# An antibody Fv against a helix-turn-helix regulator from Eggerthellaceae

A methionine lies on a helix at the heart of this site, its flexible, nonpolar side chain flanked in sequence by arginines. It belongs to the target, a helix-turn-helix transcriptional regulator from Eggerthellaceae, possibly one domain of the full protein. The binder is an antibody Fv. All structures and outcomes here come from a computational model and remain unverified by experiment.

Target sequence: MNGDFKIGLGTAIRMRRAKANLKKEQFALMVGINRLTLRKIESGTANPQLDVLLKIANGLDVPISTLFFEGEALAREFAEKRPFA

Starting Fv: VH: EVQLVESGGGLVQPGGSLRLSCAASGFIIEFSRIDWVRQAPGKGLEWVADVLQLSELIIYNQRFKGRFTLSVDRSKNTLYLQMNSLRAEDTAVYYCARADVVSFALEYWGQGTLVTVSS VL: DIQMTQSPSSLSASVGDRVTITCKASQDIEYDLAWYQQKPGKAPKLLIYSASSLYTGVPSRFSGSGSGTDFTLTISSLQPEDFATYYCQQGLDMPYTFGQGTKVEIK

Modelled complex:
Amino acid sequence: MNGDFKIGLGTAIRMRRAKANLKKEQFALMVGINRLTLRKIESGTANPQLDVLLKIANGLDVPISTLFFEGEALAREFAEKRPFA
Amino acid sequence: EVQLVESGGGLVQPGGSLRLSCAASGFIIEFSRIDWVRQAPGKGLEWVADVLQLSELIIYNQRFKGRFTLSVDRSKNTLYLQMNSLRAEDTAVYYCARADVVSFALEYWGQGTLVTVSS
Amino acid sequence: DIQMTQSPSSLSASVGDRVTITCKASQDIEYDLAWYQQKPGKAPKLLIYSASSLYTGVPSRFSGSGSGTDFTLTISSLQPEDFATYYCQQGLDMPYTFGQGTKVEIK
């Protein structure tokens, strides 16, 4: 699902930024996006263009395929948890 | 249901080592964010580490650098905290908790396990 | 590291009182803040996440507000089971630091 994937992708980005000890404001400046845009991406409420995702992947020093793999895996876990009622 | 159970606490001498366990049930620990948080007797909460094993991302509070190591045993659905070179200041109740993926808030907590570092 | 400072460190209140606890961050943390309740000998329990969102099963007398650097936990009408220690935690950047705690005691 597109919504679950965006949340999973945003989580992967946030966690890898945290691992690299990159603060949100510093990272936004590094990759050339504003802080609000980064917040929306990390929370899964944005629909970023590919160029933005490539800048993020470069800033994190990981292949974009790594972020997409993690995003998909996390999204699958979210889907499995949704029908918990 | 989601449950976390810590174990492995006890009395250890300064300089010693201890391995804590966090056994999870009701969810797959590998796909979850799990934090260790500690609380010295009569004191506040201190964040120790976070792990997202799927991404092989383990992040430690820098003040524990080099002394604490996290690992996951997928077959037992269990997270381990290996503590080495223990000091009196490490005396605390150690909790494991599952973080919400989006908010990072700690939704589910274990009961805690007491580590006492004393001569 | 982002420092979280709670006020007051302790307070005394009566059942039925409105209680306000504040948490101040050393830098802008947007709304990445959680509140926890802890009773003696027990693990903390999540009350509020994302500054103002009430966690499932938490009584509606609890509310959170604020953004940026200044945050507030409010208990609209204190109940006997609310005498506990309350902690805030920021979730913007690691390490995810806690406030020092606020002990709410019976008057």

Numbering runs sequentially along each chain, not by an antibody scheme. Binder residues are marked heavy or light, and unmarked residues are the target's. Each design is compared with the baseline, the best design up to that point.

## Heavy Phe31Tyr/light Gly91Val

The predicted affinity conferred by heavy Phe31Tyr/light Gly91Val exceeds that of the starting Fv. Heavy Tyr31 rests on Glu77 as the phenylalanine does, and light Val91 preserves a backbone hydrogen bond to Arg14. The new contacts arise elsewhere: heavy Val101 and light Asp93 hydrogen-bond to Thr11 and Lys24 respectively, and heavy Val102 meets Phe78. Valine is less flexible than glycine and may steady the loops, although neither replacement is tested alone. Both enter the baseline.

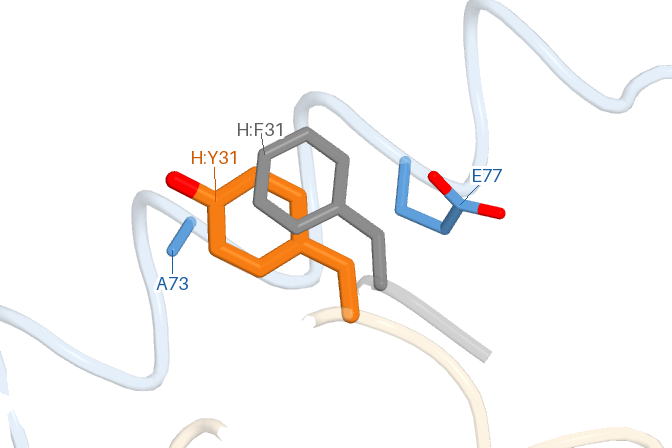
Heavy Phe31Tyr beside Ala73 and Glu77, with the old side chain gray, the new one orange and target residues blue. Throughout, dashed lines are the polar contacts of just the one model drawn; a bond that most other predictions lack is treated as absent in the text.

## Heavy Arg33Asn/light Thr56Ser

For heavy Arg33Asn/light Thr56Ser, the model shows essentially no departure from baseline affinity. Heavy Asn33 still packs against Met15, which suggests that this contact needs no positive charge. Light position 56 gives up only a glancing touch on Pro83. Light Met94 gains contact with Met15 while heavy Ile59 and heavy Val102 lose some of theirs. The baseline stands.

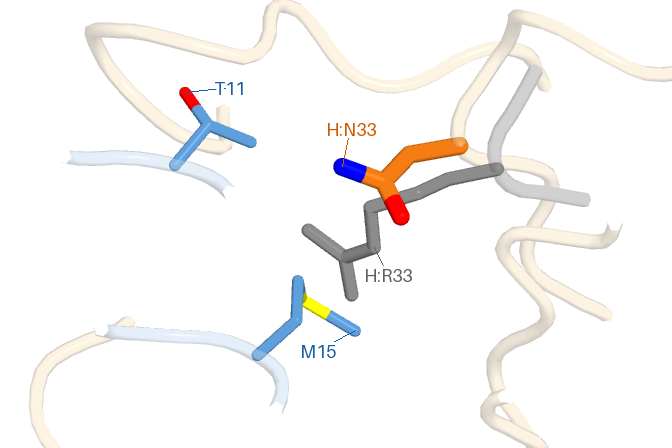
Heavy Arg33Asn with Thr11 and Met15.

## Heavy Leu57Val/heavy Val101Leu

With heavy Leu57Val/heavy Val101Leu introduced, predicted affinity rises. The shorter heavy Val57 covers the same Met15, Arg16 and Lys19. Heavy Leu101 keeps the backbone hydrogen bond to Thr11 and packs on Thr11 and Leu74, where valine packs on Phe78. Its longer reach may fill this largely nonpolar space between helices better, though the gain belongs to the pair. Both are carried forward.

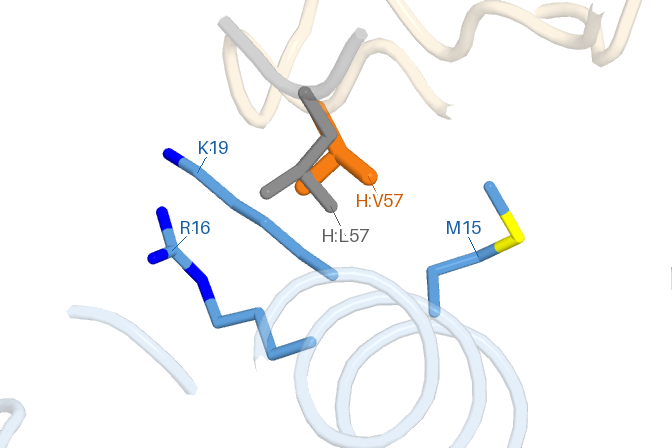
Heavy Leu57Val against Met15, Arg16 and Lys19.

## Heavy Val102Phe/light Leu92Pro

Against the baseline, heavy Val102Phe/light Leu92Pro is predicted to make a poorer binder. Heavy Phe102 still lies on Ile7 and Ser43, but the backbone hydrogen bond to Arg14 disappears. Light Pro92, like the leucine, only skims the target. The ring may be too bulky, or proline may constrain CDR-L3 unfavorably. Neither is kept.

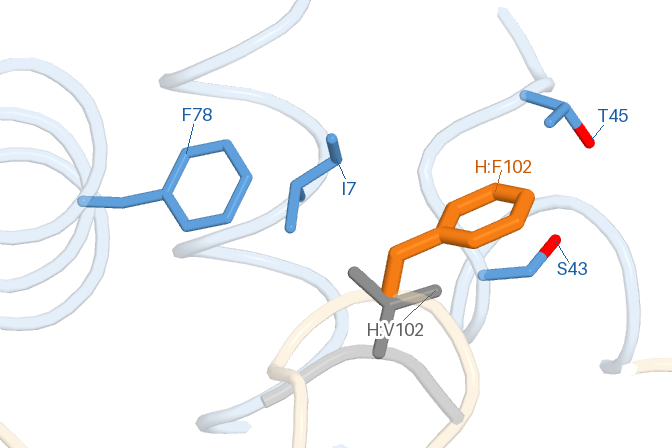
Heavy Val102Phe among Ile7, Ser43, Thr45 and Phe78.

## Heavy Arg33Asn/light Asp32Phe

The computed affinity with heavy Arg33Asn/light Asp32Phe trails that of the baseline. Light Asp32 forms salt bridges with Lys24 and Arg39, which phenylalanine cannot replace, and light Tyr31 also loses its hydrogen bond to Arg39. Heavy Asn33 now only brushes Met15. Since that replacement was tolerated earlier, removing an acid from a basic patch is the likelier cause. The pair is dropped.

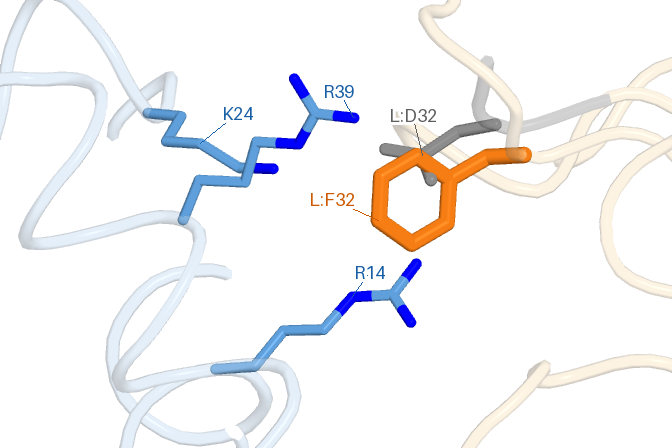
Light Asp32Phe facing Arg14, Lys24 and Arg39.

## Heavy Val102Ala/light Tyr31Asp

The prediction for heavy Val102Ala/light Tyr31Asp is about level with the baseline. Heavy Ala102 gives up the packing on Ile7 and Ser43 and the backbone bond to Arg14. Light Asp31 trades tyrosine's hydrogen bond and packing on Arg39 for a salt bridge, and heavy Ile28 gains contact with Glu77. The changes may offset one another or each matter little. The baseline is retained.

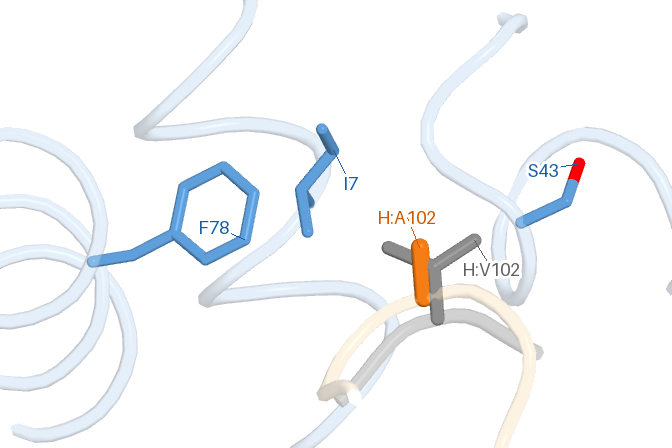
Heavy Val102Ala near Ile7, Ser43 and Phe78.

## Heavy Tyr31Phe/heavy Val102Ala

With heavy Tyr31Phe/heavy Val102Ala in place, modelled affinity holds about steady. Heavy Phe31 packs on Glu77 without the hydroxyl, and heavy Ala102 again makes only faint contact. Alanine is thus tolerated without the Arg14 bond, so the loss of that bond alone probably does not explain the earlier result with heavy Phe102. Neither replacement is adopted.

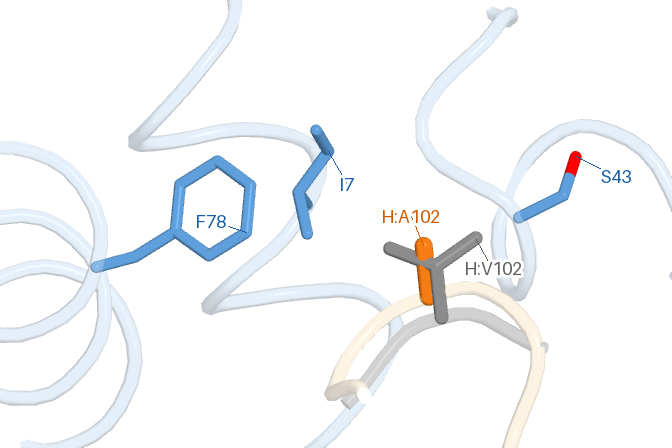
Heavy Val102Ala with target residues Ile7, Ser43 and Phe78.

## Heavy Tyr31Asn/light Glu30Trp

Heavy Tyr31Asn/light Glu30Trp is expected to leave the Fv a weaker binder than the baseline. Heavy Asn31 adds a hydrogen bond to Glu77. Light Trp30 packs on Leu36 and Arg39 but forfeits the glutamate's salt bridges with Lys24, Arg35 and Arg39, and neighboring light Tyr31 and light Asp32 lose polar contacts too. Nonpolar surface seems a poor substitute for charge here, though the loss of the ring at heavy position 31 may contribute. Both are set aside.

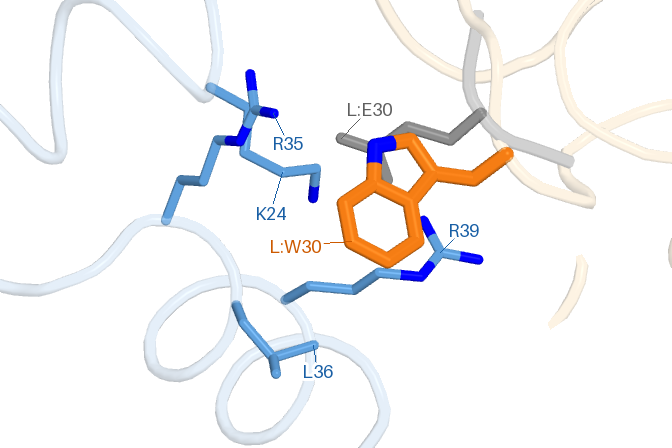
Light Glu30Trp among Lys24, Arg35, Leu36 and Arg39.

## Heavy Tyr31Phe/light Tyr31Asp

The predicted affinity conferred by heavy Tyr31Phe/light Tyr31Asp roughly equals that of the baseline. Heavy Phe31 stays on Glu77, light Asp31 pairs with Arg39, and light Asp32 gains a salt bridge to Arg14. Each replacement has now appeared in different neutral pairings, suggesting that the heavy-chain hydroxyl is dispensable and that a further acid in CDR-L1 adds little. The baseline is unchanged.

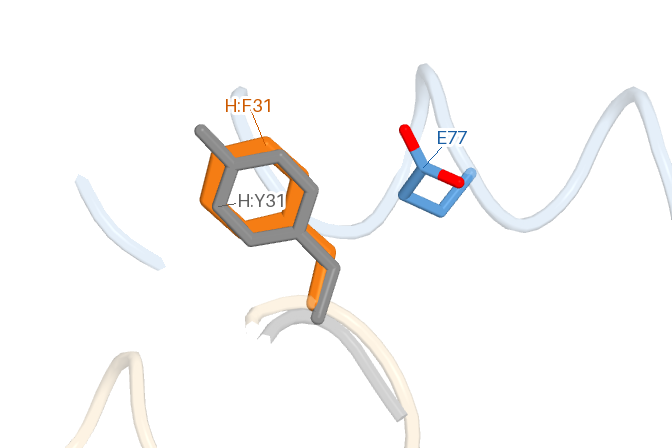
Heavy Tyr31Phe beside Glu77.

## Heavy Val102Phe/light Glu30Gln

The model assigns heavy Val102Phe/light Glu30Gln a steep decline from baseline affinity. It finds no reliable binding arrangement, so the new contacts cannot be read. Glutamine lacks the charge that light Glu30 offers Lys24, Arg35 and Arg39, and heavy Phe102 has already featured in a weaker design. Either or both could be responsible, and both are discarded.

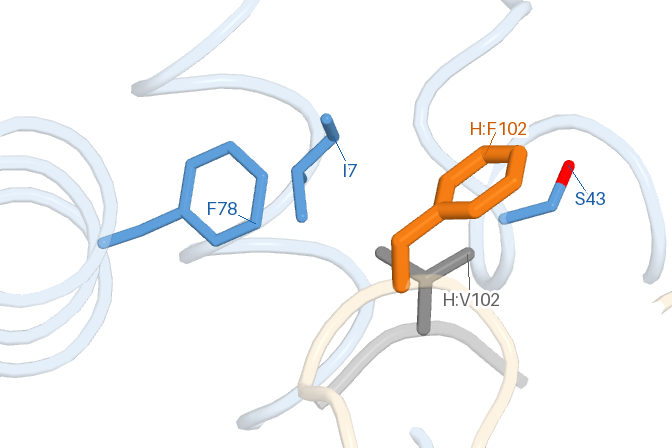
Heavy Val102Phe shown with Ile7, Ser43 and Phe78.

## Heavy Tyr31Met/light Asp32Glu

With heavy Tyr31Met/light Asp32Glu introduced, predicted affinity falls. Heavy Met31 still packs on Glu77. Light Glu32 keeps its charge and the bridge to Lys24 but pairs with Arg14 in place of Arg39, and light Tyr31 loses its hydrogen bond to Arg39. The acid's length may matter, or heavy position 31 may prefer a ring. The baseline stays.

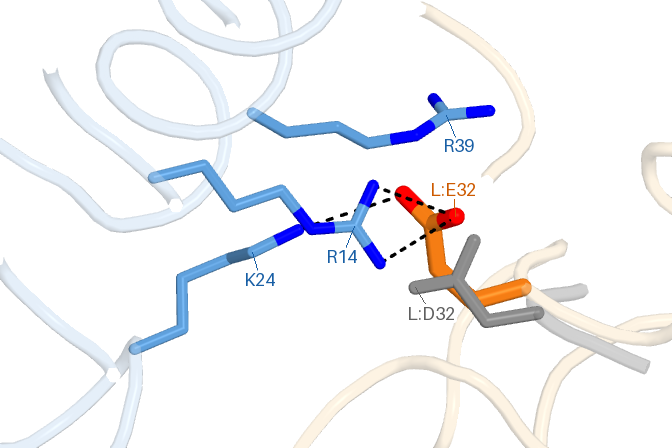
Light Asp32Glu facing Arg14, Lys24 and Arg39.

## Heavy Tyr31Arg/heavy Ile59Phe

Against the baseline, heavy Tyr31Arg/heavy Ile59Phe is predicted to make a much poorer binder. The complex is too uncertain to interpret. Arginine might seem a natural partner for Glu77, but it displaces an aromatic contact, while phenylalanine may crowd the spot where heavy Ile59 lies on Ala18 and Lys19. These possibilities cannot be separated, and neither replacement is kept.

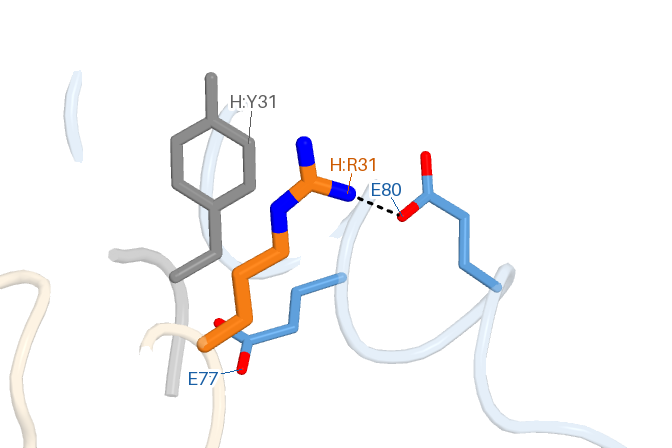
Heavy Tyr31Arg near Glu77 and Glu80.

## Heavy Ser55Asp/heavy Leu101Val

The computed affinity with heavy Ser55Asp/heavy Leu101Val falls far short of the baseline. Heavy Ser55 hydrogen-bonds to Glu70 and, through the backbone, to Arg16. Aspartate exchanges these bonds for a salt bridge with Arg16 and probably brings unwelcome charge near Glu70. Heavy Val101 loses Leu74 and the backbone bond to Thr11, and other heavy-chain packing on Met15, Ala73 and Leu74 lapses. The new salt bridge apparently cannot pay for this wider loosening. The pair is rejected.

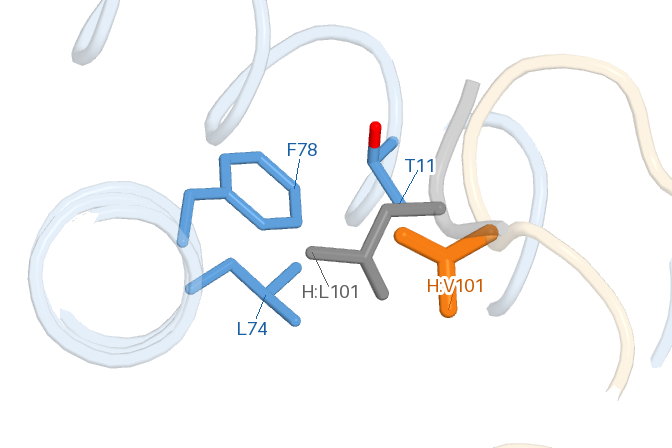
Heavy Leu101Val among Thr11, Leu74 and Phe78.

## Heavy Leu101Ile/heavy Phe104Tyr

The prediction for heavy Leu101Ile/heavy Phe104Tyr is a decline from the baseline. Heavy Ile101 packs on Phe78, losing Leu74 and both the packing and hydrogen bond at Thr11. Heavy Tyr104 keeps Arg14 but leaves Met15. Branching near the backbone, which isoleucine shares with valine, may suit heavy position 101 less well, and the added hydroxyl may unsettle the ring. Neither is carried forward.

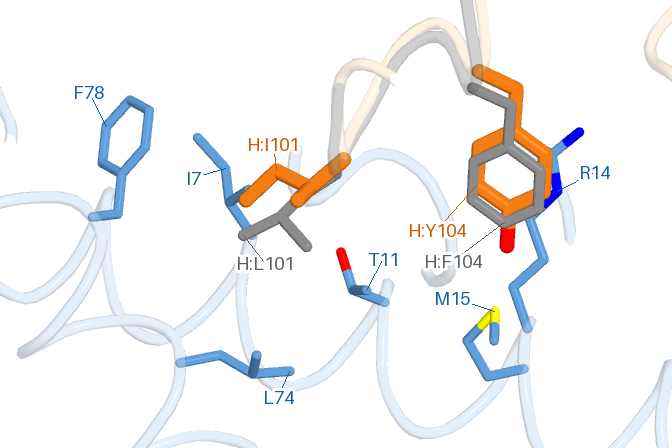
Heavy Leu101Ile/heavy Phe104Tyr with Ile7, Thr11, Arg14, Met15, Leu74 and Phe78.

## Heavy Ile28Asp/light Leu92Asn

With heavy Ile28Asp/light Leu92Asn introduced, modelled affinity rises. Heavy Asp28 makes no lasting contact where isoleucine grazes Glu77, and light Asn92 only brushes Arg14, Lys24 and Arg39. Heavy Tyr31 gains Ala73 and heavy Ile59 gains Met15, while contacts with Lys19 and Lys23 are lost elsewhere. Polar residues may suit these charged margins, but the contacts do not clearly explain the gain. Both join the baseline.

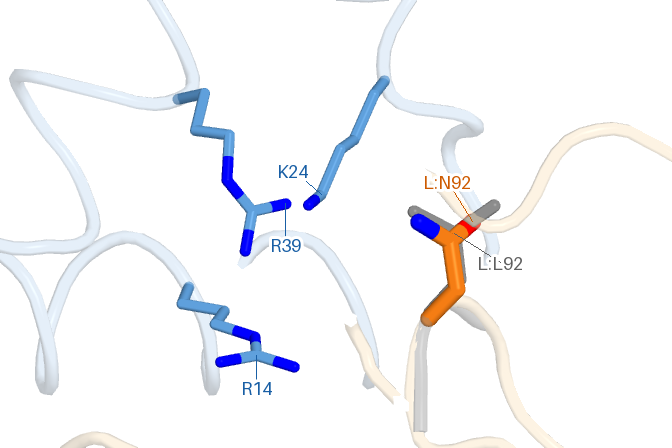
Light Leu92Asn near Arg14, Lys24 and Arg39.

## Heavy Asp50Val/light Met94His

Heavy Asp50Val/light Met94His is expected to make a better binder than the baseline. Light Met94 hardly engages Ala18 and Asn21, whereas histidine packs on Ala18 and hydrogen-bonds to its backbone and to Asn21. Its polar ring appears well matched to this end of the helix. Heavy Val50, like the aspartate, just touches Met15, but removing a charge beside a nonpolar side chain may also help. Both are adopted.

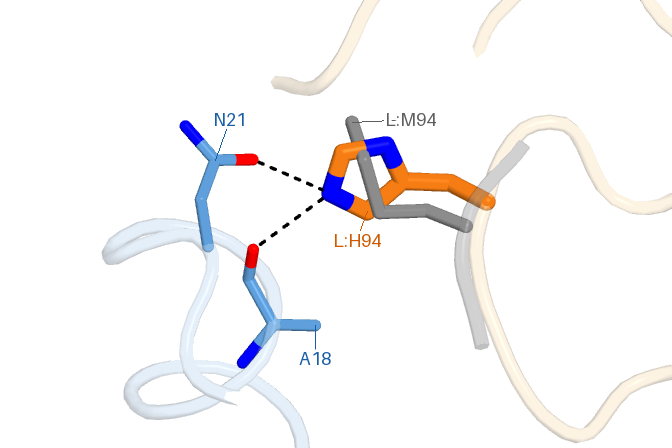
Light Met94His beside Ala18 and Asn21.

## Heavy Leu54Phe/heavy Ile59Pro

The predicted affinity conferred by heavy Leu54Phe/heavy Ile59Pro lies far below that of the baseline. No dependable pose emerges. Heavy Leu54 sits against Glu70, Ala73 and Leu74, where a ring may not fit. Proline at heavy position 59 could distort the strand and upset packing on Ala18 and Lys19. Both explanations are conjectural, and the baseline stands.

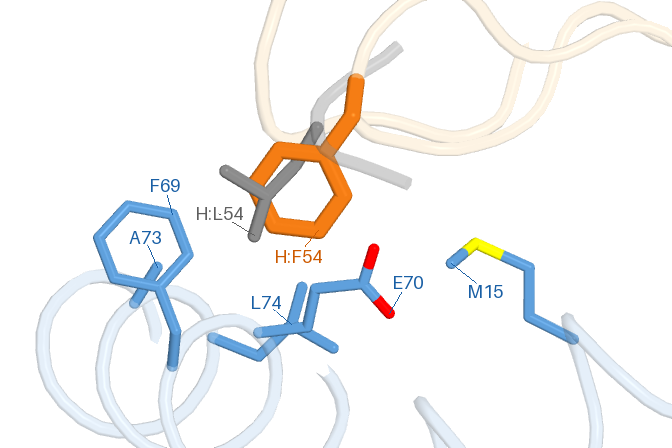
Heavy Leu54Phe with Met15, Phe69, Glu70, Ala73 and Leu74.

## Heavy Asp28Asn/heavy Leu54Val

For heavy Asp28Asn/heavy Leu54Val, the model indicates an improvement over baseline affinity. In the baseline, heavy Asp28 lies close to the like charge of Glu77. Asparagine removes that repulsion, and a backbone hydrogen bond to Glu77 forms. Heavy Val54 keeps Leu74 while withdrawing from Glu70 and Ala73. Charge relief is a plausible cause, though the smaller side chain may also fit more easily. Both are kept.

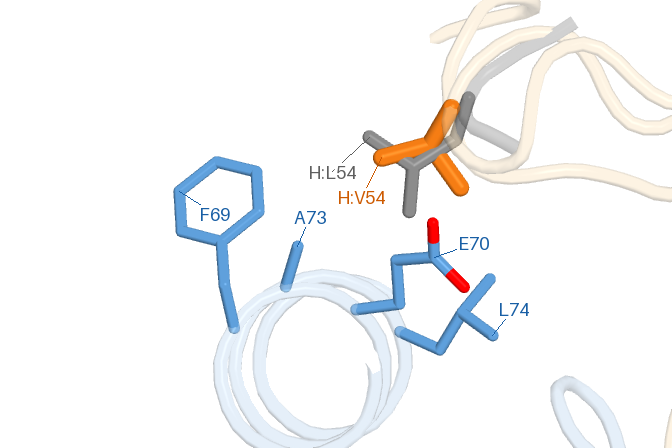
Heavy Leu54Val near Phe69, Glu70, Ala73 and Leu74.

## The resulting Fv

This last design is the best overall, with a confidently modelled interface and predicted binding far better than at the start. It carries heavy Ile28Asn/Phe31Tyr/Asp50Val/Leu54Val/Leu57Val/Val101Leu and light Gly91Val/Leu92Asn/Met94His.

Final sequence: VH: EVQLVESGGGLVQPGGSLRLSCAASGFNIEYSRIDWVRQAPGKGLEWVAVVLQVSEVIIYNQRFKGRFTLSVDRSKNTLYLQMNSLRAEDTAVYYCARADLVSFALEYWGQGTLVTVSS VL: DIQMTQSPSSLSASVGDRVTITCKASQDIEYDLAWYQQKPGKAPKLLIYSASSLYTGVPSRFSGSGSGTDFTLTISSLQPEDFATYYCQQVNDHPYTFGQGTKVEIK

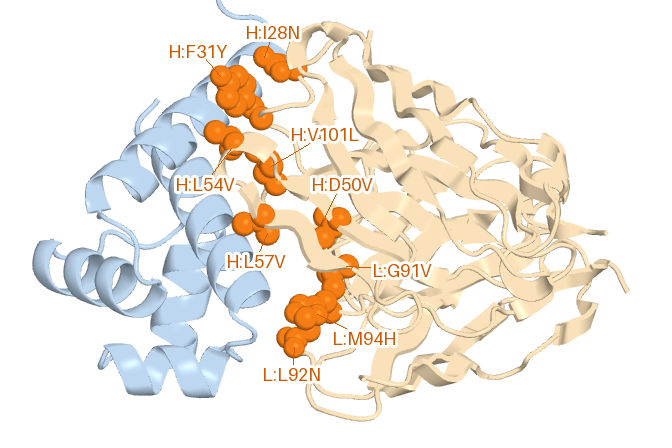
The whole final complex, with the target pale blue, the binder pale orange and side chains that differ from the start as orange spheres.

## What the target wants

Because the replacements come in pairs, preferences at single positions are inferences. Around Met15 and Leu74, the predictions favor compact nonpolar packing: valine at heavy 50, 54 and 57, leucine at heavy 52 and isoleucine at heavy 59. They favor heavy Leu101 against Thr11, heavy Phe104 against Arg14 and Met15, and a small residue at heavy 102.

At the basic patch of Lys24, Arg35 and Arg39, they favor light Glu30 and light Asp32. Near the acidic Glu70 and Glu77, they favor neutral partners: heavy Ser55, heavy Asn28 and either tyrosine or phenylalanine at heavy 31. Light His94 supplies hydrogen bonds at Ala18 and Asn21, and light Val91 keeps a backbone bond to Arg14.

The predictions argue against removing the CDR-L1 acids or lengthening light Asp32, placing acids beside the target's glutamates, putting phenylalanine at heavy 54, 59 or 102, and introducing proline at heavy 59 or light 92.